Biochemist: The target is a protein encoded in genome segment 8/17 of Photorhabdus luminescens subsp. laumondii TTO1.

Its sequence is: MPTQSDIFTAIKNRILMMKDIEEEEITPESYFISLKFDSLDYVEIQVFVLETYGIMLKAELFSDHSISTLDELTNYVKSKL

The starting antibody Fv, numbered sequentially along each chain, is: VH: QVQLQESGPGLVKPSETLSLTCTVSGFSVSTGFYHWVRQAPGKGLEWLGVIANDLFTNYNTPFTSRLTISVDTSKNQFSLKLSSVTAADTAVYYCARIPHDDPPHWGQGTLVTVSS VL: EIVLTQSPDFQSVTPKEKVTITCRASQSVGDNLHWYQQKPDQSPKLLIKHASTLMSGIPSRFSGSGSGTDFTLTINSLEAEDAATYYCQQSNSFPWTFGQGTKLEIK

Structure prediction before any mutation:
């Protein structure tokens, strides 16, 4: 059973592979908009979470602002495990 | 040397299904972002949809009930099926690999005419 | 859906002159706006990604600027080979959309 810290770290590492961002710029409070996520970045995260944890993230979660930060994403993923 | 090449029938009858295939060289079709874009004669470009990692699809709103994009990994191809076509679906159809950070690669385009 | 509106729709231009094409988005796209060139019977060719990044192999007379909702493509000294239709395209949100196009012709 992955911890909340394990999930955050996995997502952070994926974002570092996707974006030209310094590790220090990514915190649990970071907003995806502030990390300059575009449509394809959200798809990469949706695919990563599905492949790693078996959890389908619906696009509406991002577009209706239910999930806007890494911490909110991490908590959502943890809650579905 | 990345290449994309569209193939399929150039003439389709109204109410039938338009079916096109894009053959990909230089990348595995099972990873990345693969798109279909069309252009009616004398008109602008229209994005139809994307398939990502042989899993995720997103279709432009007018096409959600008629369009299917799928992958055949054994042939390294991705495909477009557009059902119930009308004359309004006459267009040049392009396949493209448009990744997040790398240069895009476009096919040459193939004209599909919908006519009885 | 994010609507991209280009201006002008058409322009006839003398060689060596400066050309400016604008693209206005109906809502912010950040810098997720790209410029394509399309010549007759050819596939679109990406000129500029992310508002201002010139693609490798594209002549330096092309440049792009803007962010949010207002974007500009500039051709700083038009050459005959630049006669084409130009499209802006946004990748900020699905569905991806293109502007209606700007056709440039040489006088």
């Amino acid at each position: 059973m992955p911890t909340q810290s394990d999930i955050f770290t996995a997502i952070k590492n994926r974002i570092l592979m996707m974006k030209d961002i310094e590790e220090e710029e990514i915190t649990p409070e970071s907003y995806f908009i502030s990390l300059k996520f575009d449509s394809l970045d959200y798809v990469e995260i949706q695919v990563f979470v599905l492949e790693t944890y078996g959890i389908m993230l619906k696009a509406e979660l991002f577009s209706d602002h239910s999930i806007s930060t890494l911490d909110e994403l991490t908590n959502y993923v943890k809650s579905k495990l | 040397q990345v290449q994309l090449q569209e193939s399929g029938p150039g003439l389709v009858k109204p109410s039938e299904t338009l079916s096109l295939t894009c053959t990909v060289s230089g990348f595995s079709v099972s990873t990345g972002f693969y798109h279909w874009v069309r252009q009616a004669p004398g008109k602008g470009l229209e994005w139809l949809g994307v398939i990502a990692n042989d899993l995720f699809t997103n279709y432009n709103t007018p096409f959600t009930s008629r369009l299917t994009i799928s992958v055949d990994t054994s042939k390294n191809q991705f495909s477009l099926k557009l059902s119930s076509v009308t004359a309004a679906d006459t267009a040049v159809y392009y396949c493209a690999r448009i990744p997040h950070d790398d240069p895009p690669h476009w096919g040459q385009g193939t004209l599909v005419t919908v006519s009885s | 859906e994010i609507v991209l509106t280009q201006s002008p729709d058409f322009q006839s231009v003398t060689p060596k002159e400066k050309v400016t094409i604008t693209c206005r988005a109906s809502q912010s796209v950040g810098d997720n706006l790209h410029w394509y060139q399309q010549k007759p019977d050819q596939s679109p060719k990406l000129l500029i990604k992310h508002a201002s990044t010139l693609m490798s192999g594209i002549p330096s007379r092309f440049s792009g600027s803007g962010s949010g909702t207002d974007f500009t493509l500039t051709i700083n000294s038009l050459e005959a080979e630049d006669a084409a239709t130009y499209y802006c395209q946004q990748s900020n949100s699905f569905p991806w959309t293109f502007g209606q196009g700007t056709k440039l012709e040489i006088k």

Structural biologist: All structures and outcomes here are computed predictions, with no experimental confirmation.

Biochemist: So if I introduce light-chain N92D, does predicted binding go down?

Structural biologist: No, it holds steady. Asn92 and Asp92 both hydrogen-bond to target Ser39 backbone to backbone, which probably makes the side chain secondary. The starting design remains our template.

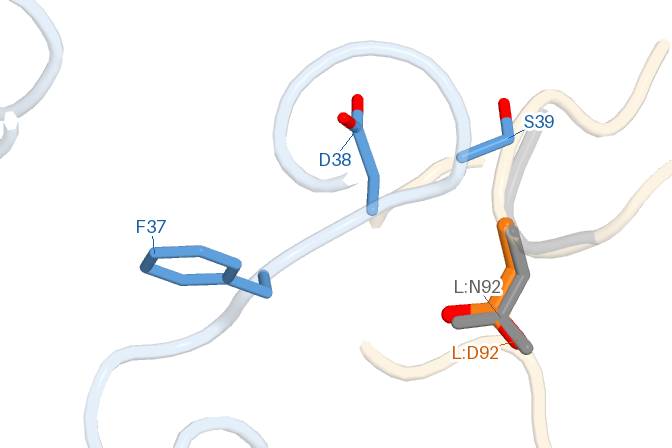
Light-chain N92D beside target Asp38 and Ser39, with the old side chain gray, the new one orange and target residues blue. Only one of the repeated predictions is pictured each time, with dashes for its possible hydrogen bonds; the text counts only contacts that most of the models share.

Biochemist: Is binding lost with heavy-chain A52F/H100Y plus light-chain F94S?

Structural biologist: Yes, predicted binding declines sharply. In the template, heavy-chain Ala52 grazes target Val43, heavy-chain His100 hydrogen-bonds to target Asp41, and light-chain Phe94 rests against target Ser39, Leu40 and Val43. This candidate cannot be placed reliably, and no single change can be blamed.

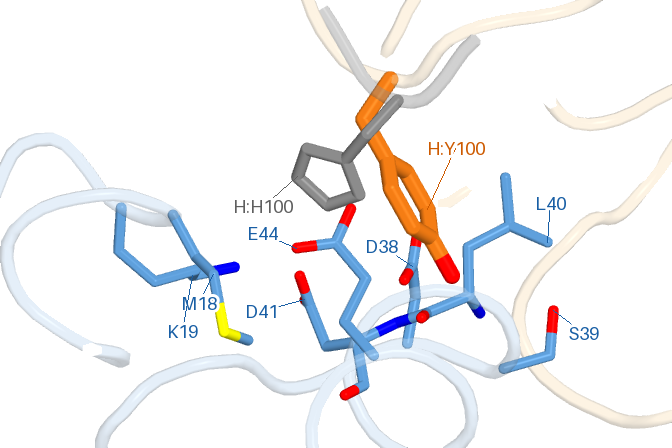
Heavy-chain H100Y, laid onto the template's pose, near target Met18, Asp41 and Glu44.

Biochemist: With heavy-chain D101L, does the binder become less sticky toward the target?

Structural biologist: No, it is predicted to be stickier. In CDR-H3, Asp101 only brushes target Met18, whereas Leu101 lies against Met18 and Lys19. Leucine probably suits their greasy portions better than a carboxylate does. Heavy-chain His100 also gains contact with target Met18 and Glu44. This becomes the template.

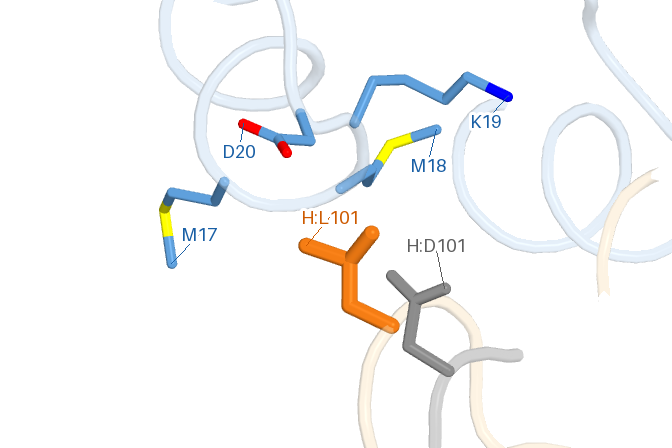
Heavy-chain D101L beside target Met18, Lys19 and Asp20.

Biochemist: If I introduce heavy-chain L55K/P99D with light-chain G30Y, does binding go down?

Structural biologist: No, modelled binding goes up, and all three carry forward. Heavy-chain Lys55 touches target Glu51 as leucine did, now with a complementary charge. Where their predecessors had no stable contact, heavy-chain Asp99 grazes target Leu40 and light-chain Tyr30 meets target Ile33. Heavy-chain Asn53 and Phe56 lose some packing, including on target Val47. The credit cannot be divided.

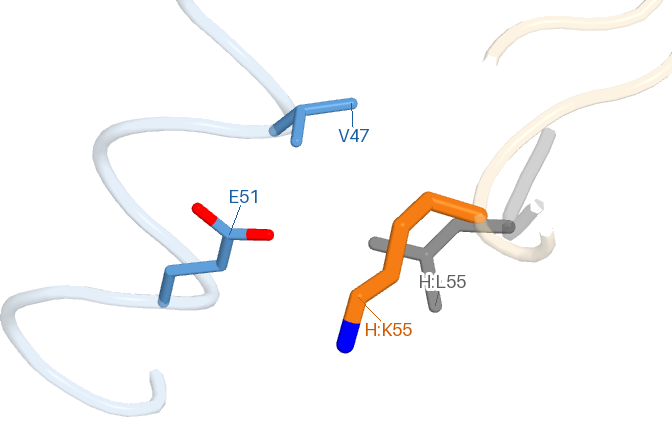
Heavy-chain L55K beside target Val47 and Glu51.

Biochemist: Is binding lost with heavy-chain F56K?

Structural biologist: Yes, it is predicted to decline. Both side chains reach from CDR-H2 to target Val43, but a flexible, charged lysine is presumably a poorer partner for valine than an aromatic ring.

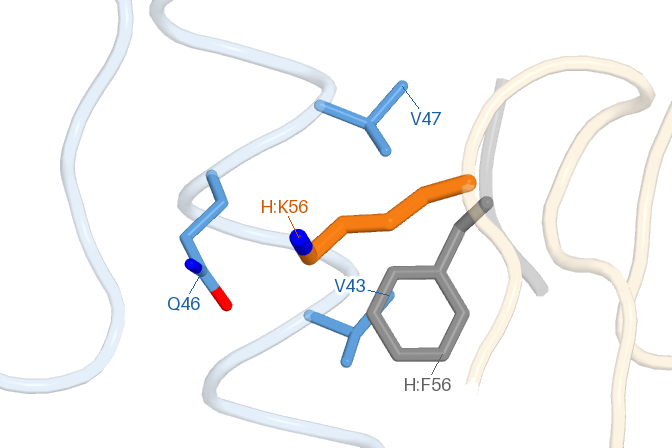
Heavy-chain F56K near target Val43, Gln46 and Val47.

Biochemist: Does heavy-chain F33I make the binder less sticky?

Structural biologist: Yes, less sticky in the prediction. In CDR-H1, Ile33 keeps phenylalanine's contacts with target Leu40 and Val43 and adds Glu44. Elsewhere some contacts form and others break, including heavy-chain Phe56 on target Val43, so the ring may help seat the surrounding loops.

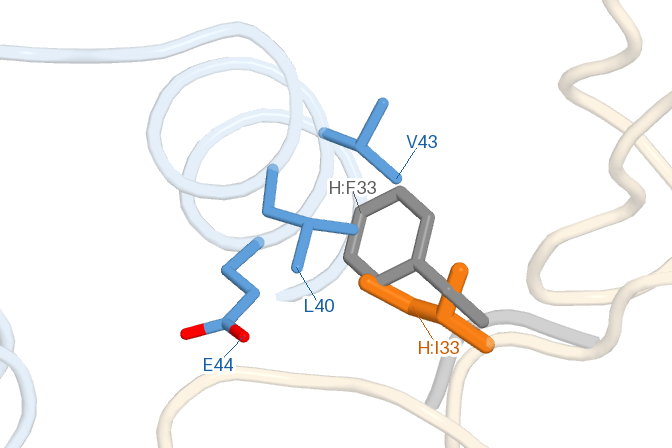
Heavy-chain F33I, with the old binder laid onto the new pose, near target Leu40, Val43 and Glu44.

Biochemist: If I introduce heavy-chain F56R/L101F with light-chain S93D, does binding go down?

Structural biologist: Yes, computed binding drops. Heavy-chain Arg56 trades packing on target Val43 for a hydrogen bond to Gln46. Heavy-chain Phe101 covers target Met18 through Asp20, as the template's leucine does, and light-chain position 93 still skims target Ser39. Leaving Val43 may hurt, but that change isn't isolated.

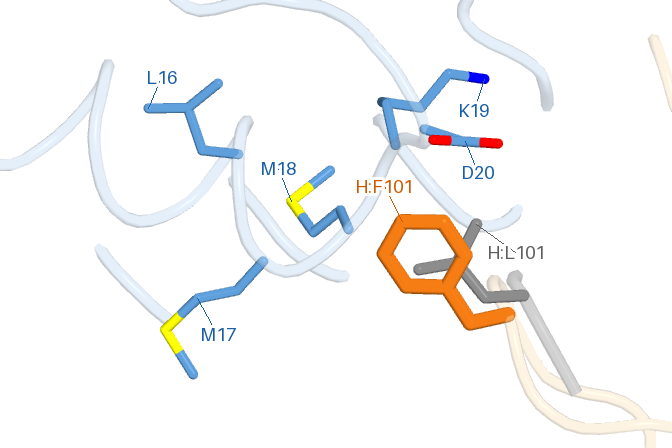
Heavy-chain L101F beside target Met18, Lys19 and Asp20.

Biochemist: Is binding lost with heavy-chain A52L?

Structural biologist: No, a gain is predicted, and this candidate becomes the template. Ala52 has no lasting contact by this stage, while Leu52 lightly touches Val43, Glu44 and Val47 on a target helix. It may fill a gap beside CDR-H2, though such faint contacts explain little.

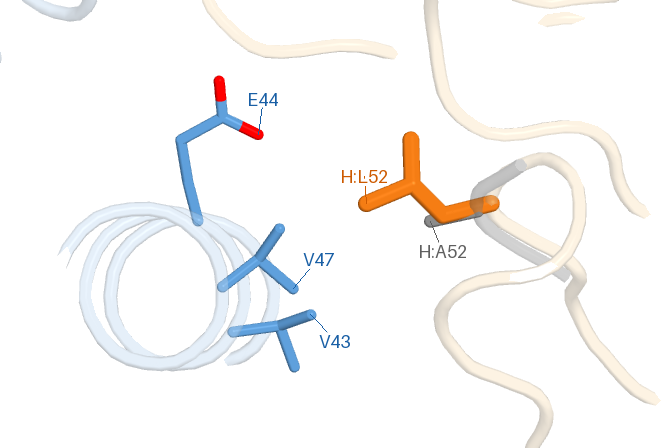
Heavy-chain A52L near target Val43, Glu44 and Val47.

Biochemist: With heavy-chain F56Y, is the binder less sticky?

Structural biologist: No, about equally sticky as modelled, so the template stands. Tyrosine sits against target Val43 as phenylalanine does, consistent with a preference for a ring here.

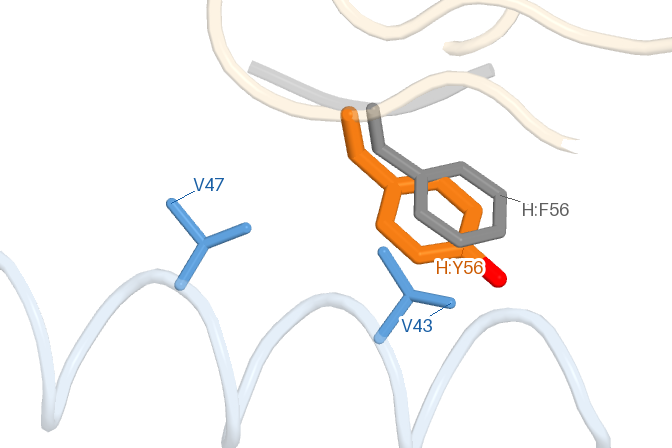
Heavy-chain F56Y beside target Val43 and Val47.

Biochemist: So if I introduce heavy-chain F33V, does binding go down?

Structural biologist: Yes, predicted binding drops steeply. Val33 keeps target Leu40 but loses Val43, probably because it is too short to span both. Heavy-chain Leu52 settles onto target Val43 and Glu44, while heavy-chain Lys55 lets go of target Val47.

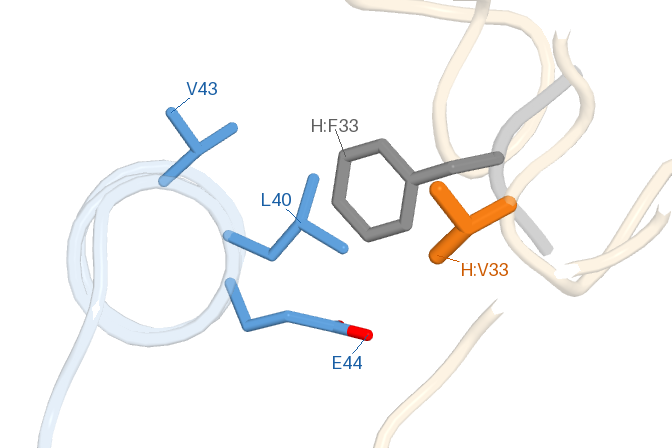
Heavy-chain F33V near target Leu40, Val43 and Glu44.

Biochemist: Is binding lost with heavy-chain F33K?

Structural biologist: Yes, a large decline is predicted. Lys33 stays on target Leu40 and forms a salt bridge with Glu44, but gives up Val43. The charge pair apparently cannot replace the ring's hydrophobic coverage.

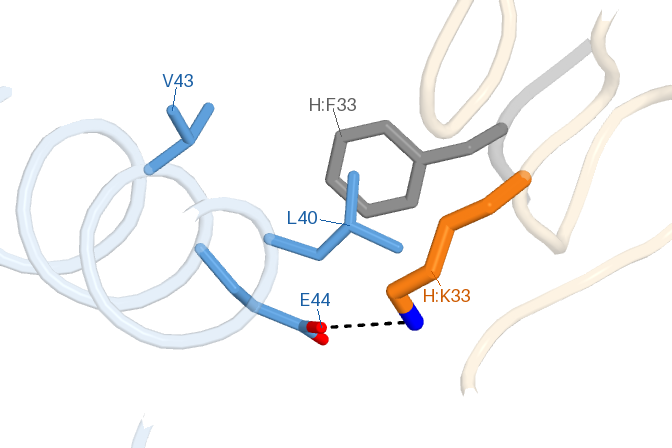
Heavy-chain F33K near target Leu40, Val43 and Glu44.

Biochemist: With heavy-chain K55L and light-chain N92L/F94S, does the binder become less sticky?

Structural biologist: Yes, far less sticky in the prediction. Heavy-chain Leu55 keeps target Val47 but lacks the salt bridge that the template's lysine now makes with Glu51. Light-chain Ser94 only brushes target Ser39, abandoning Leu40 and Val43. Light-chain Leu92 gains a backbone hydrogen bond to target Ser39, while other light-chain bonds to target Phe37 and Asp38 disappear. Any of these losses could contribute.

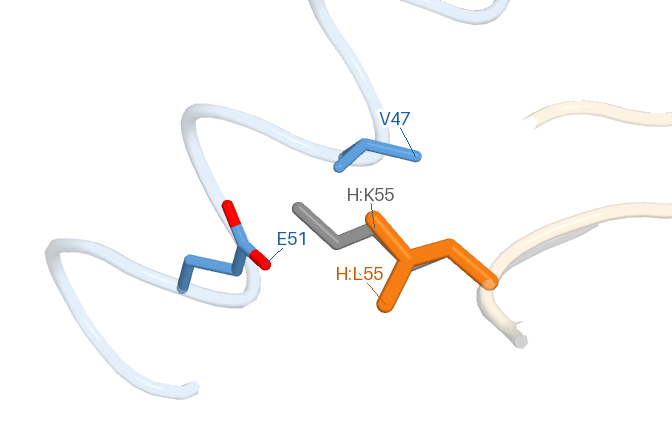
Heavy-chain K55L beside target Val47 and Glu51.

Biochemist: If I introduce heavy-chain K55R, does binding go down?

Structural biologist: No, it is expected to hold steady. Arginine preserves the contact with target Val47 and the salt bridge to Glu51, although it approaches the like-charged target Arg14. The template keeps lysine.

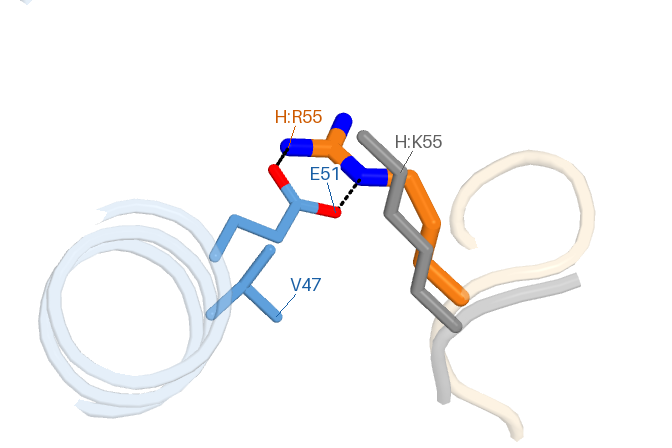
Heavy-chain K55R beside target Val47 and Glu51.

Biochemist: Is binding lost with heavy-chain L52H/K55Y plus light-chain S91Y?

Structural biologist: Yes, modelled binding declines. Heavy-chain His52 packs more fully than leucine on target Val43 and Val47 and hydrogen-bonds to Glu44. Heavy-chain Tyr55 swaps the salt bridge with target Glu51 for a hydrogen bond. Light-chain Tyr91 retains its backbone bonds to target Ser39 but merely leans on Asp38, where serine hydrogen-bonds. The lost polar pairings may outweigh the gains, though the changes aren't separated.

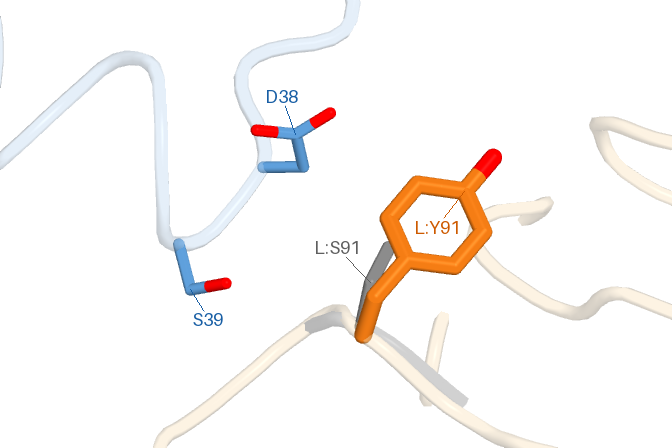
Light-chain S91Y beside target Asp38 and Ser39.

Biochemist: Is the heavy-chain F33M candidate less sticky?

Structural biologist: Yes, it is predicted to be. Methionine touches target Leu40 and Val43 just as phenylalanine does, so the contacts don't explain it. A flat, rigid ring may simply fit better.

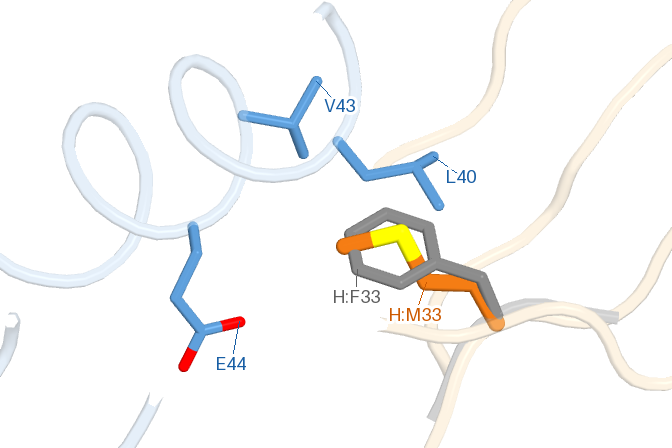
Heavy-chain F33M near target Leu40, Val43 and Glu44.

Biochemist: If I introduce light-chain W96S, does binding go down?

Structural biologist: Yes, computed binding drops. Trp96 in CDR-L3 hydrogen-bonds to target Ser39 and presses against Leu40. Serine, probably too small to reach, holds neither contact.

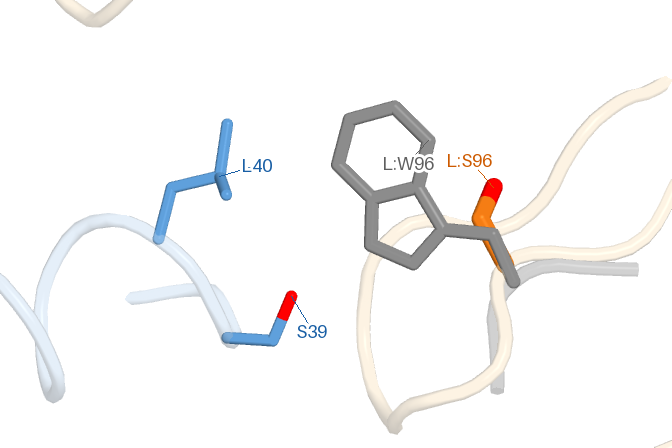
Light-chain W96S near target Ser39 and Leu40.

Biochemist: Is binding lost with light-chain F94L?

Structural biologist: No, it's preserved in the prediction, and the template stays. Leu94 keeps target Ser39 but loses Leu40 and Val43, suggesting that the ring's full reach is dispensable here.

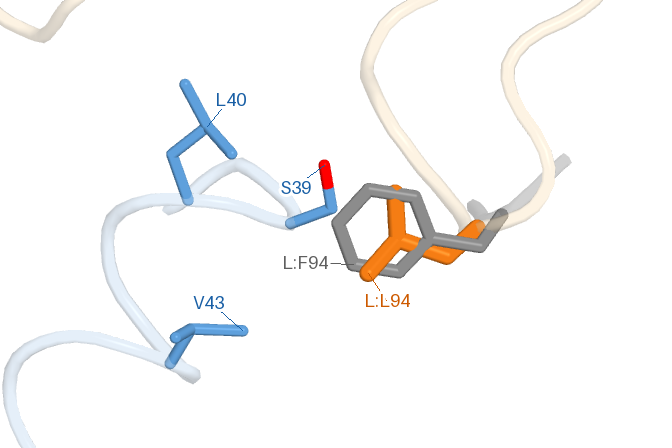
Light-chain F94L near target Ser39, Leu40 and Val43.

Biochemist: With light-chain Y30R, does the binder become less sticky?

Structural biologist: No, about equally sticky as modelled, so tyrosine stays. Both reach from CDR-L1 to target Ile33, arginine perhaps using its hydrocarbon stem. Heavy-chain Leu52 also gains packing on target Val47.

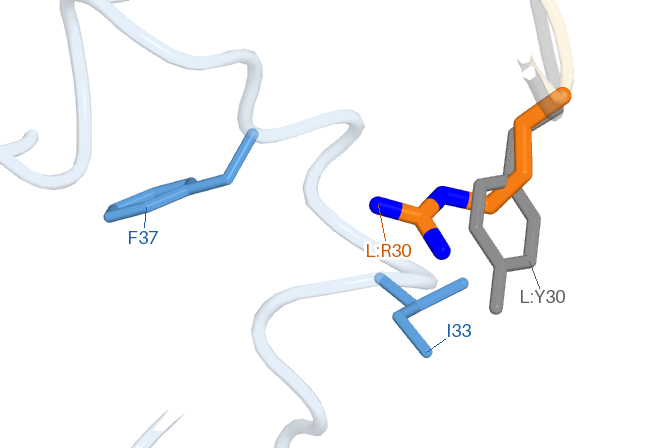
Light-chain Y30R near target Ile33 and Phe37.

Biochemist: Which candidate comes out best overall?

Structural biologist: The one carrying heavy-chain A52L/L55K/P99D/D101L and light-chain G30Y, which is predicted to bind far better than the start, with a confidently modelled interface.

Its sequence is: VH: QVQLQESGPGLVKPSETLSLTCTVSGFSVSTGFYHWVRQAPGKGLEWLGVILNDKFTNYNTPFTSRLTISVDTSKNQFSLKLSSVTAADTAVYYCARIDHLDPPHWGQGTLVTVSS VL: EIVLTQSPDFQSVTPKEKVTITCRASQSVYDNLHWYQQKPDQSPKLLIKHASTLMSGIPSRFSGSGSGTDFTLTINSLEAEDAATYYCQQSNSFPWTFGQGTKLEIK

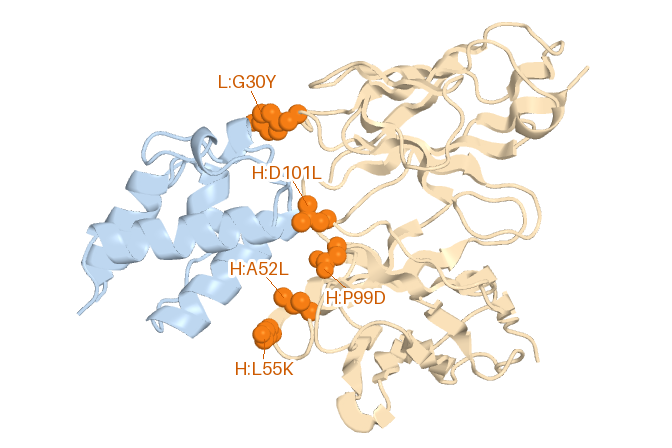
The whole final complex, with the target pale blue, the binder pale orange and side chains that differ from the start as orange spheres.

Biochemist: What does this target want from a binder?

Structural biologist: The predictions favor aromatic cover for target Leu40 and Val43: phenylalanine at heavy-chain 33, phenylalanine or tyrosine at heavy-chain 56, and tryptophan at light-chain 96, which also hydrogen-bonds to target Ser39. They favor leucine at heavy-chain 101, against target Met18 and Lys19, and at heavy-chain 52, beside the target helix.

Lysine or arginine serves at heavy-chain 55, opposite target Glu51, as does tyrosine or arginine at light-chain 30 and phenylalanine or leucine at light-chain 94. Heavy-chain His100 and light-chain Ser91 hydrogen-bond to target Asp41 and Asp38, respectively, and look worth keeping, though neither is changed alone.

The predictions argue against replacing heavy-chain Phe33, even for a salt bridge, putting lysine at heavy-chain 56, or shrinking light-chain Trp96 to serine. Serine at light-chain 94 is also suspect, although it appears only alongside other changes.